# A minibinder on the sheet edge of a Streptomyces cytochrome P450

The surface covered on this Streptomyces cytochrome P450 ran from the edge of a β-sheet, across a short helix, to a neighbouring loop. A 76-residue minibinder lay over it, pairing its first strand with the sheet and resting its second and third helices alongside. All structures and outcomes here come from computational prediction, and no binding was measured experimentally.

Target sequence: RRAELGLDDSAPVSGPVTWAFRRRSTGLGELGLLRHPNQLRALRENPGLIEEGVDEFVRYDAPVQLVARITTADVEVGGKTIPAGSKIMILLGAANREPHRYENPDALDMTRIDIKPLAFGGGPHYCIGALLGQIEGRLVFTELLRRYRNISLTTEDVVWRPHVNFRGLSELRVDLVP

Starting binder: QDEIFSPENRKKLIIVLGNGLAFIIDDNGEIVEPPDPEAKEEFKRAMRRFYRMQNEKGLSAEEVFKRMREIFDELQ

Predicted starting complex, target first:
């Protein structure tokens, strides 16, 4: 896994590499940074941004795009009561990009403060798998920034997993420069 | 009477946005209620944003709505 990312070699890898993603690993944080070179540069100049950056990745590209639930009690939403037993659907990806919550919501911005992404349904629907993905994101970017002075997309044609309710890559092609 | 969430509307799809708005959608994807123009426009913006994120993955609006309908119908 680490060797596929260019992390396990004693000498850094130079040139094109294909990153493959499985299970909880989505590649979304990597794609977001590679599509926002000024944000990648900001992270290099201030590694402390990684703490908030993991939450910003989840806000910007939520791995779980929607959840469906049946209410077990009356639920207050926007001054309205949704009765118990109602089928509801929450659009997490869209919710994390609401302009009322976040200025320039379609842009990745590692300097955002007070980020509370709805990656897992919010409130009582929080799940452990999303937490593990955040931890993996921190480890990956810490190592990549240490090993490589330049990382760029080989192509903008990325390979997506074909699911509506989940967002993630199958692979990502990058050029590594030690 | 809670006109928004009457018994006849409980069978329809309820979409909840992260900003606390809720909408009732019929089998054709049309907004049933409430038709407050500001809330309706906000819903349309959120749906366009959601569809755009799915279209980036090669999924058409029809494929997305069909899958959302399937998920809703399978929910127990």
């Amino acid at each position: 896994r680490r060797a596929e990312l260019g992390l396990d070699d004693s000498a850094p890898v130079s040139g094109p590499v294909t990153w493959a993603f499985r299970r909880r690993s989505t590649g979304l944080g990597e794609l977001g940074l590679l599509r926002h070179p000024n944000q990648l540069r900001a992270l290099r100049e201030n590694p402390g941004l990684i703490e908030e950056g993991v939450d910003e990745f989840v806000r910007y590209d939520a791995p779980v795009q929607l959840v469906a639930r049946i209410t077990t009690a009356d639920v207050e939403v926007g001054g309205k009561t949704i009765p118990a037993g109602s089928k509801i659907m929450i659009l997490l990806g869209a919710a994390n990009r609401e302009p009322h919550r976040y200025e320039n919501p379609d842009a990745l911005d590692m300097t955002r403060i007070d980020i509370k992404p709805l990656a897992f349904g919010g409130g009582p629907h929080y799940c452990i798998g999303a937490l593990l993905g955040q931890i993996e994101g921190r480890l990956v970017f810490t190592e990549l920034l240490r090993r490589y002075r330049n990382i760029s997309l080989t192509t903008e044609d990325v390979v997506w997993r074909p699911h509506v309710n989940f967002r993630g890559l199958s692979e990502l092609r990058v050029d590594l420069v030690p | 009477q809670d006109e928004i969430f009457s018994p006849e509307n409980r069978k329809k799809l309820i979409i909840v946005l992260g900003n606390g708005l809720a909408f009732i959608i019929d089998d054709n994807g049309e907004i049933v209620e409430p038709p407050d123009p500001e809330a309706k426009e906000e819903f349309k913006r959120a749906m366009r944003r959601f569809y755009r994120m799915q279209n980036e993955k090669g999924l058409s609006a029809e494929e997305v709505f069909k899958r959302m309908r399937e998920i809703f119908d399978e929910l127990q």

Each mutant was made from the best design so far and compared with it, and its mutations were carried forward only if it was favored.

## The sheet and its flanks

M68F made no real difference to the calculation. In the binder's third helix, methionine had rested on target M89, and the larger ring also reached L66 and L91. Covering more of this hydrophobic patch evidently added little.

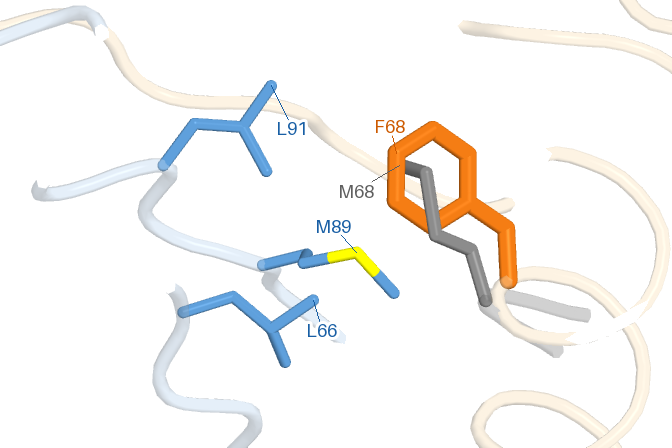
M68F, with the old side chain gray, the new one orange, and target L66, M89 and L91 blue. These views use one predicted model apiece and draw its polar contacts as dashes; the discussion ignores those that don't recur across predictions.

A46N was likewise neutral. At this second-helix position, alanine and asparagine both only grazed target A94 and E98.

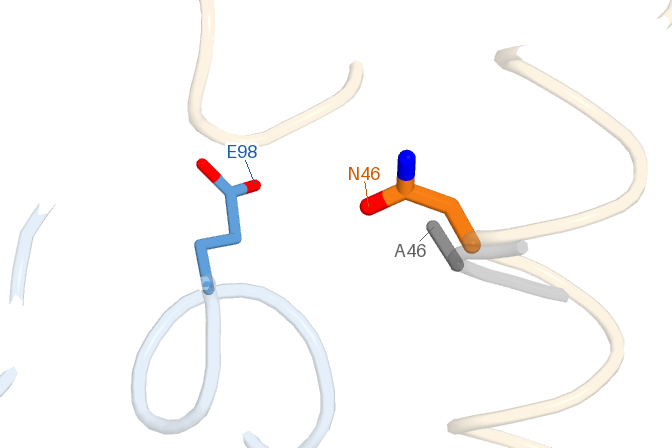
A46N with target E98.

I14L+V64I+F72Y was disfavored by the calculation. In the first strand, I14 had leaned on target I88 and paired its backbone with M89, whereas leucine held no lasting contact. Binder I64 still met target V164, while Y72, in the tail, stayed against target K87 but lost its backbone hydrogen bond. The binder also moved. Leucine suits strands less well than β-branched isoleucine and may have loosened the pairing, though it was not tested alone.

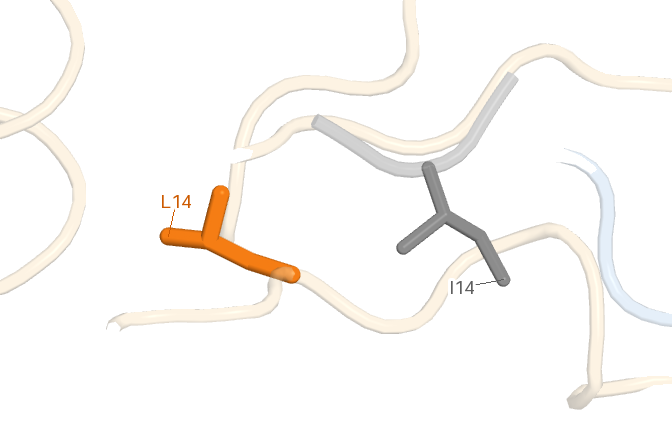
I14L, with the old binder laid onto the new pose and no target residue near enough to draw.

The calculation was indifferent to F5E+L21Q+E42H. Near the binder's N-terminus, F5 had covered target K80 through P83, and glutamate let go of that stretch. Binder Q21 remained marginal near target V77, and H42 removed a negative charge beside target E98. A loss and a gain may have cancelled.

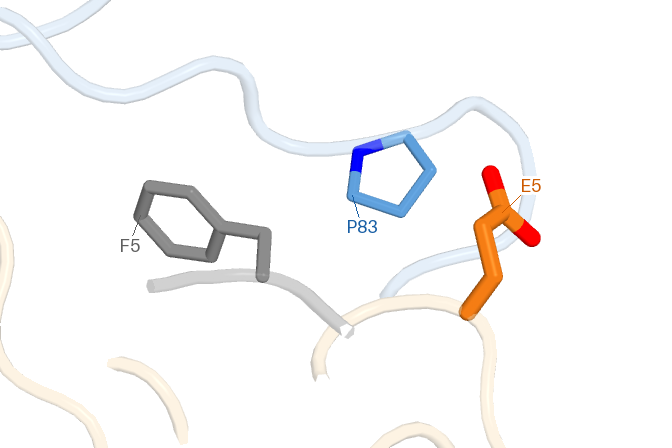
F5E with target P83, the old binder laid onto the new pose.

## The second helix and the tryptophan loop

P34R+M53F+K57N came out disfavored. Binder loop position 34 stayed clear of the target. In the second helix, F53 kept methionine's contacts with target G93, R97 and R167. Binder K57 had lain along target W160 and hydrogen-bonded to the H163 and F166 backbones, and the shorter asparagine kept only the H163 bond. Binder F50 also left target Q65, so the cause was ambiguous.

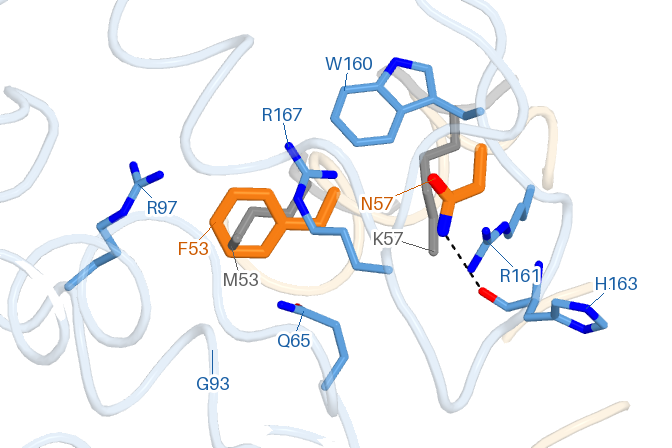
M53F and K57N among target G93, R97, W160, H163 and R167.

M53F+Q54E+K57M was neither favored nor disfavored. The new ring additionally reached target D61 and Q65, but binder E54 lost glutamine's hydrogen bond to Q65. Methionine at 57 lay against target W160 and R167, unable to donate lysine's hydrogen bonds. Added packing perhaps offset the polar losses.

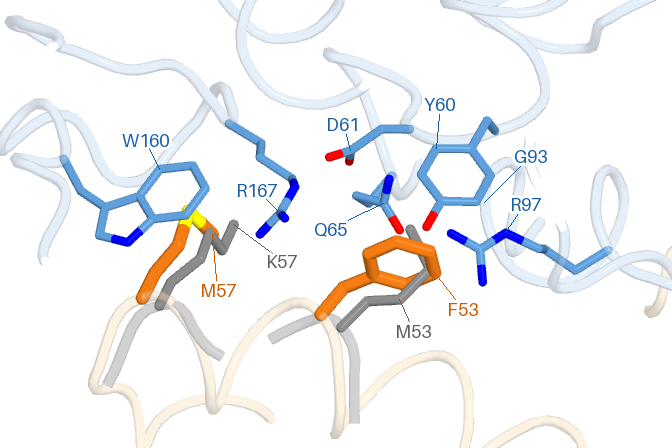
M53F and K57M with target D61, Q65, R97, W160 and R167.

L13A+N19V+K57V left the prediction about level. Alanine in the first strand gave up leucine's contact with target M89, and loop residue 19 lost its faint touch on target E98 and H100. Valine at 57 retained only target W160, which suggests that lysine's hydrogen bonds were dispensable.

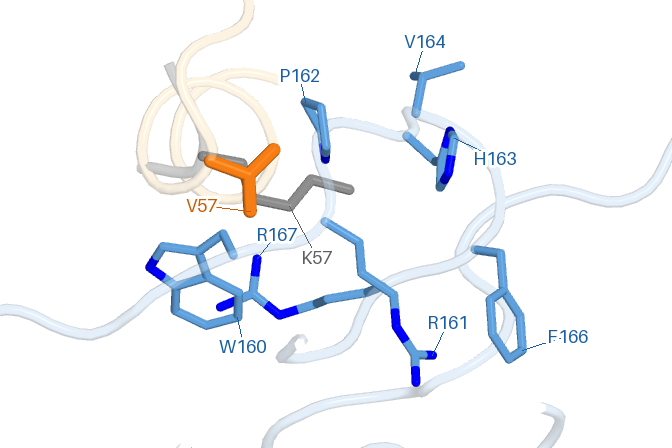
K57V beside target W160, H163, F166 and R167.

For E42L+M47K+M53F, the calculation again had no preference. Leucine removed the like charge near target E98, lysine abandoned methionine's hydrophobic contact with target L91, and F53 sat against target G93, R97 and R167 without the backbone hydrogen bond. The binder repositioned, and its R45 formed a possibly compensating salt bridge with target E98.

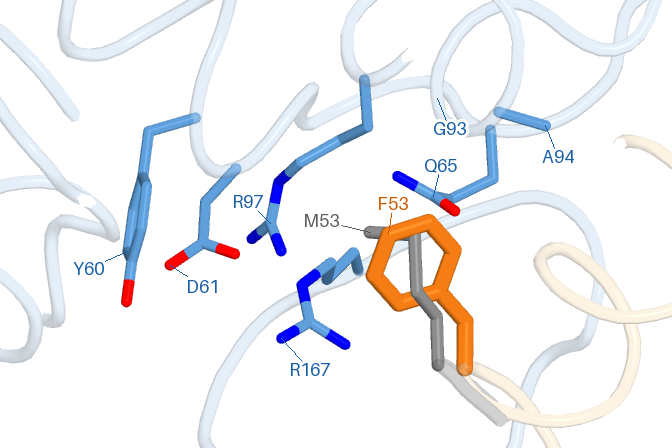
M53F with target G93, A94, R97 and R167.

K57N alone was neutral. Asparagine stayed on target W160 but lost the bonds to H163 and F166, so this mutation by itself did not account for the setback with P34R+M53F+K57N.

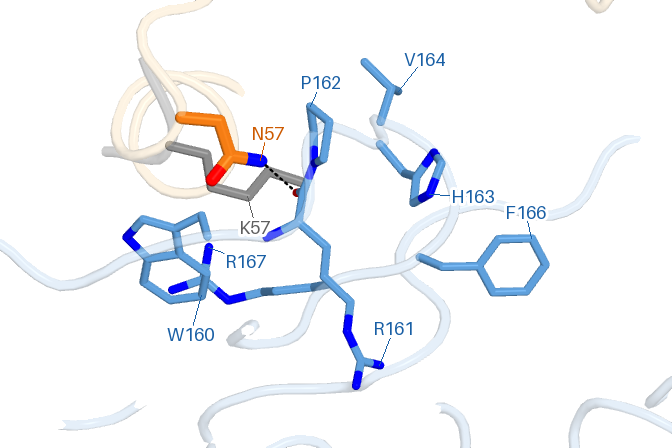
K57N with target W160, H163 and F166.

## The first strand and the C-terminal region

I14H+R49K+M68F was strongly disfavored, and the binder could not be placed reliably enough to read new contacts. Previously, binder I14 had paired with the target sheet, R49 had engaged target R97 and D106, and M68 had touched target M89. Since M68F alone was tolerated, suspicion falls on the polar histidine in the strand, the loss of arginine's bonding geometry, or the combination.

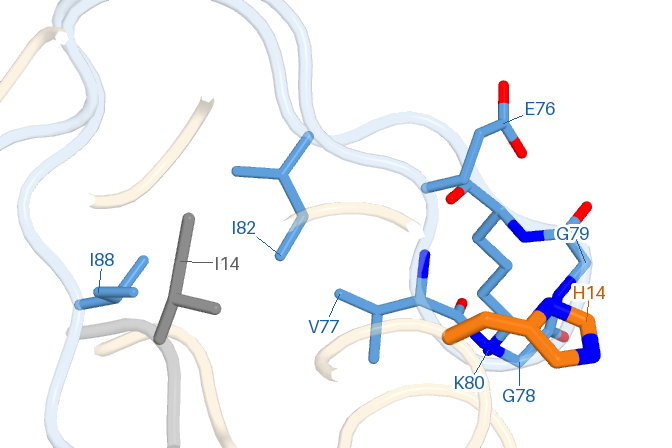
I14H laid onto the earlier design's pose, with target V77, I82 and I88.

I15M+R52N+D73V changed little in the calculation. Methionine in the first strand kept isoleucine's contact with target L91 and added M89. Binder positions 52 and 73 had only skimmed target D106 and K87, respectively, and N52 drew away while V73 remained peripheral.

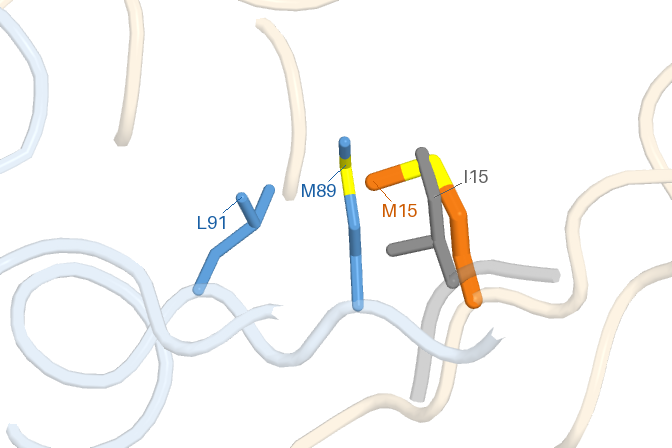
I15M against target M89 and L91.

L75I was a draw. In the binder's tail, either isomer covered target A68, R69, I70 and K87, and losing the backbone hydrogen bond to K87 carried no apparent cost.

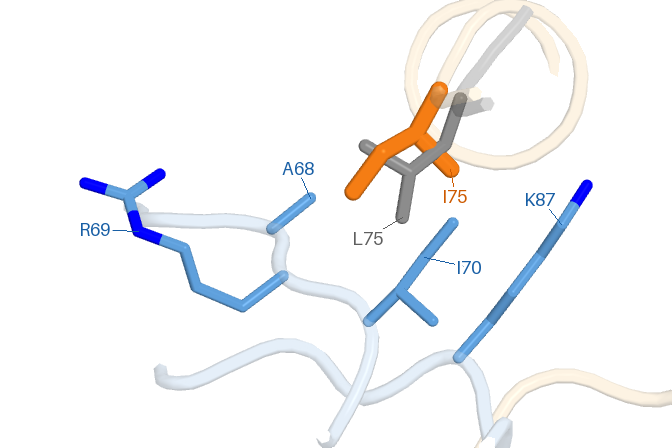
L75I with target A68, R69, I70 and K87.

K57Q was favored by the calculation and became the best design so far. Glutamine kept the contact with target W160 and the bond to the H163 backbone, dropped F166, and added hydrogen bonds to R167 and the R161 backbone. Its amide both donates and accepts hydrogen bonds and reaches one carbon farther than asparagine's. That plausibly suited this loop, where asparagine seemed too short and methionine and valine offered no polar tip.

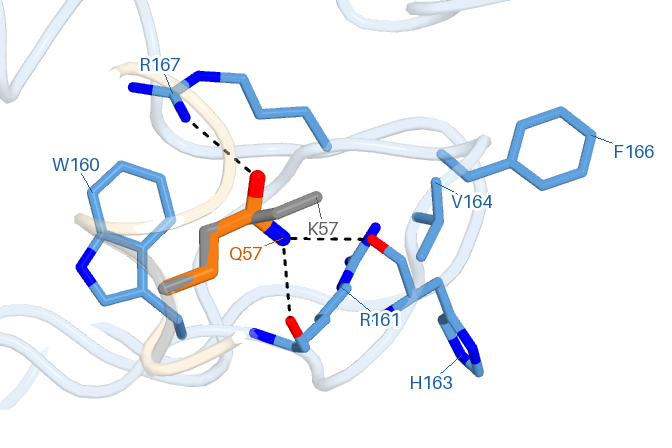
K57Q among target W160, R161, H163 and R167.

On that background, the calculation strongly disfavored I14Q+F72V+L75M. Binder Q14 left target I88 and the M89 backbone for V77 as the binder settled differently. In the tail, valine lost phenylalanine's hold on target K87 and I88, while M75 preserved leucine's contacts. A polar strand residue, a smaller tail residue, or both could have been responsible.

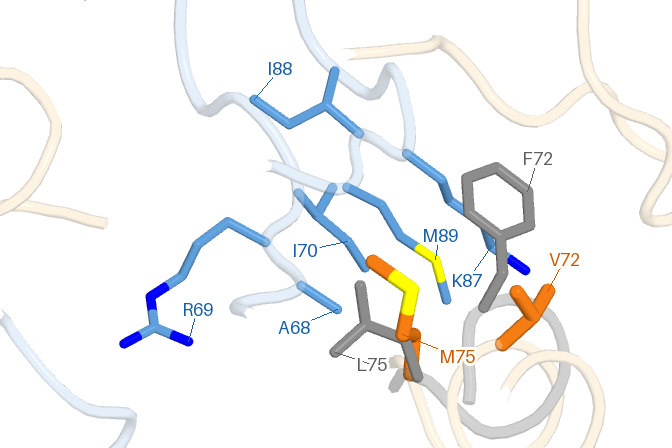
L75M and F72V with target A68, I70, K87, I88 and M89.

## The N-terminal region and the second helix

R10A+V16S+L21I was also heavily disfavored. Alanine in the first helix lost arginine's light contact around target P83. Binder V16 had touched target I88 and paired with M89, and serine did neither. Instead, the binder rearranged so that its I21 and F23 paired with target L91 and M89. Serine may have weakened the first strand enough for the second to take its place.

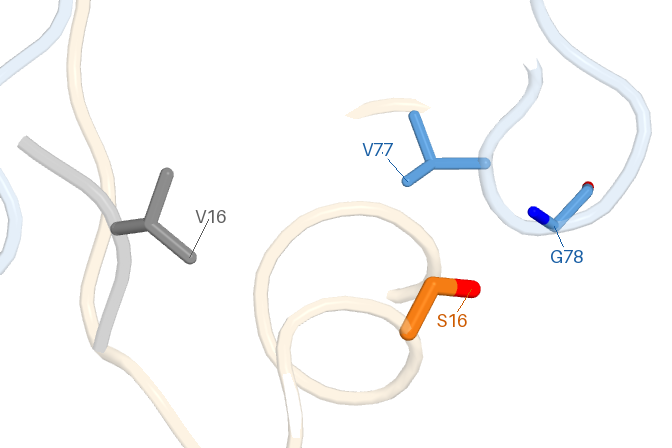
V16S with target V77 and G78, the old binder laid onto the new pose.

The calculation disfavored D2E+R10K+E42S. Binder position 2 stayed off the target, K10 traded faint contacts around target P83 for a brush with G85, and S42 removed the charge beside target E98. These small local changes do not explain the result, although farther away binder M53 lost target G93 and R97.

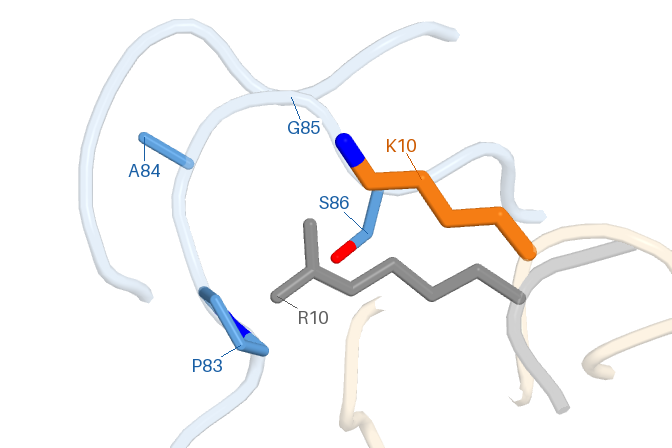
R10K with target P83, A84, G85 and S86.

I4R+F5L+M53F was favored, and all three mutations joined Q57. Binder I4 had rested on target K80, whereas arginine formed a salt bridge with D74 and lay over T81 and P83. Binder L5 kept target I82 and P83 and paired its backbone with T81, as did binder E3. F53 added target Q65 to methionine's contacts. Earlier mutants containing M53F had brought no gain, so the better-attached N-terminus is the likelier explanation, but it was not isolated.

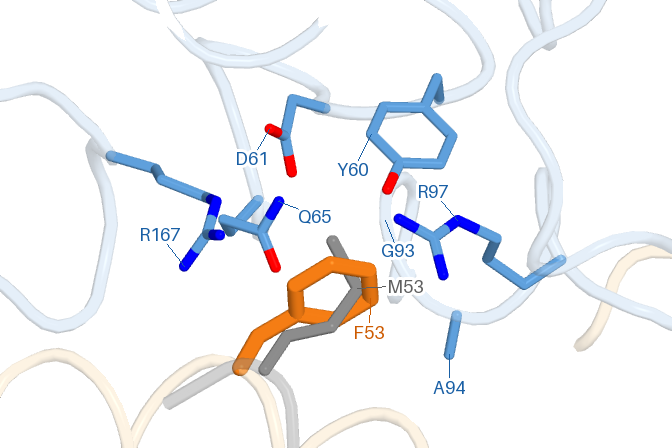
M53F with target Q65, G93, R97 and R167.

E3Q+R10K+D73P was favored in turn and kept. Binder Q3 retained its backbone pairing with target T81 but lost glutamate's salt bridge to K80. Binder K10 stayed on target P83, exchanging arginine's hydrogen bond to S86 for bonds with the A84 backbone and K87. Proline gave up a faint contact with target K87 and may have stiffened the tail, where binder F72 now reached target A68 and R69. R10K had also appeared in a disfavored mutant, so lysine cannot simply take the credit.

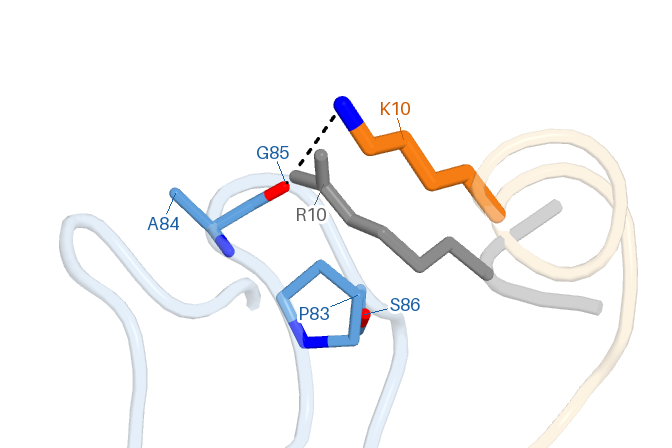
R10K beside target P83 through S86.

## What this surface asks of a binder

The best design overall carried E3Q+I4R+F5L+R10K+M53F+K57Q+D73P. It was strongly favored over the start, and its interface was predicted with confidence.

Final binder: QDQRLSPENKKKLIIVLGNGLAFIIDDNGEIVEPPDPEAKEEFKRAMRRFYRFQNEQGLSAEEVFKRMREIFPELQ

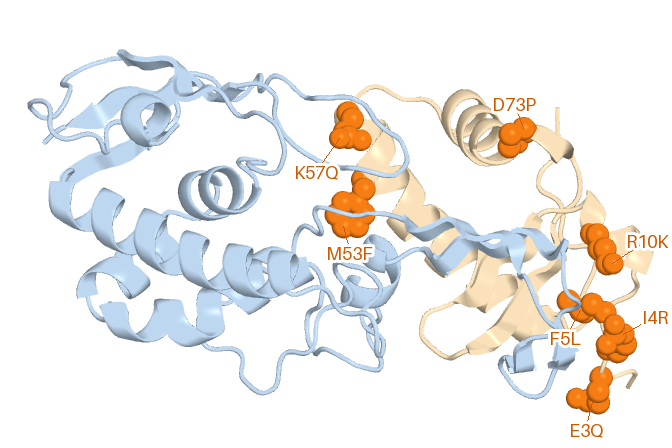
The final complex, with the target pale blue, the binder pale orange, and side chains that differ from the start as orange spheres.

The predictions favor a binder strand paired with target K87 and M89, with β-branched hydrophobic residues at binder positions 14 and 16. Every mutant that changed either was disfavored, most severely with polar replacements, though other mutations always came along. In the tail, they support keeping phenylalanine at binder 72, against target K87.

In the second helix, the clearest preference is for glutamine at 57, beside target W160 and the H163 backbone. Nearby, binder F50 covered target L66 and L91, and binder E56 bridged to target R35 and R167, though neither was varied. Position 53 accepted methionine or phenylalanine. At the N-terminus, the favored arrangement combined arginine at 4, facing target D74, with leucine at 5 and backbone pairing to target T81.

Extra hydrophobic contact from binder 15 or 68 brought no predicted gain, nor did any mutant removing the charge at 42. Above all, the predictions argue against changes that disturb the strand pairing at the target's sheet edge.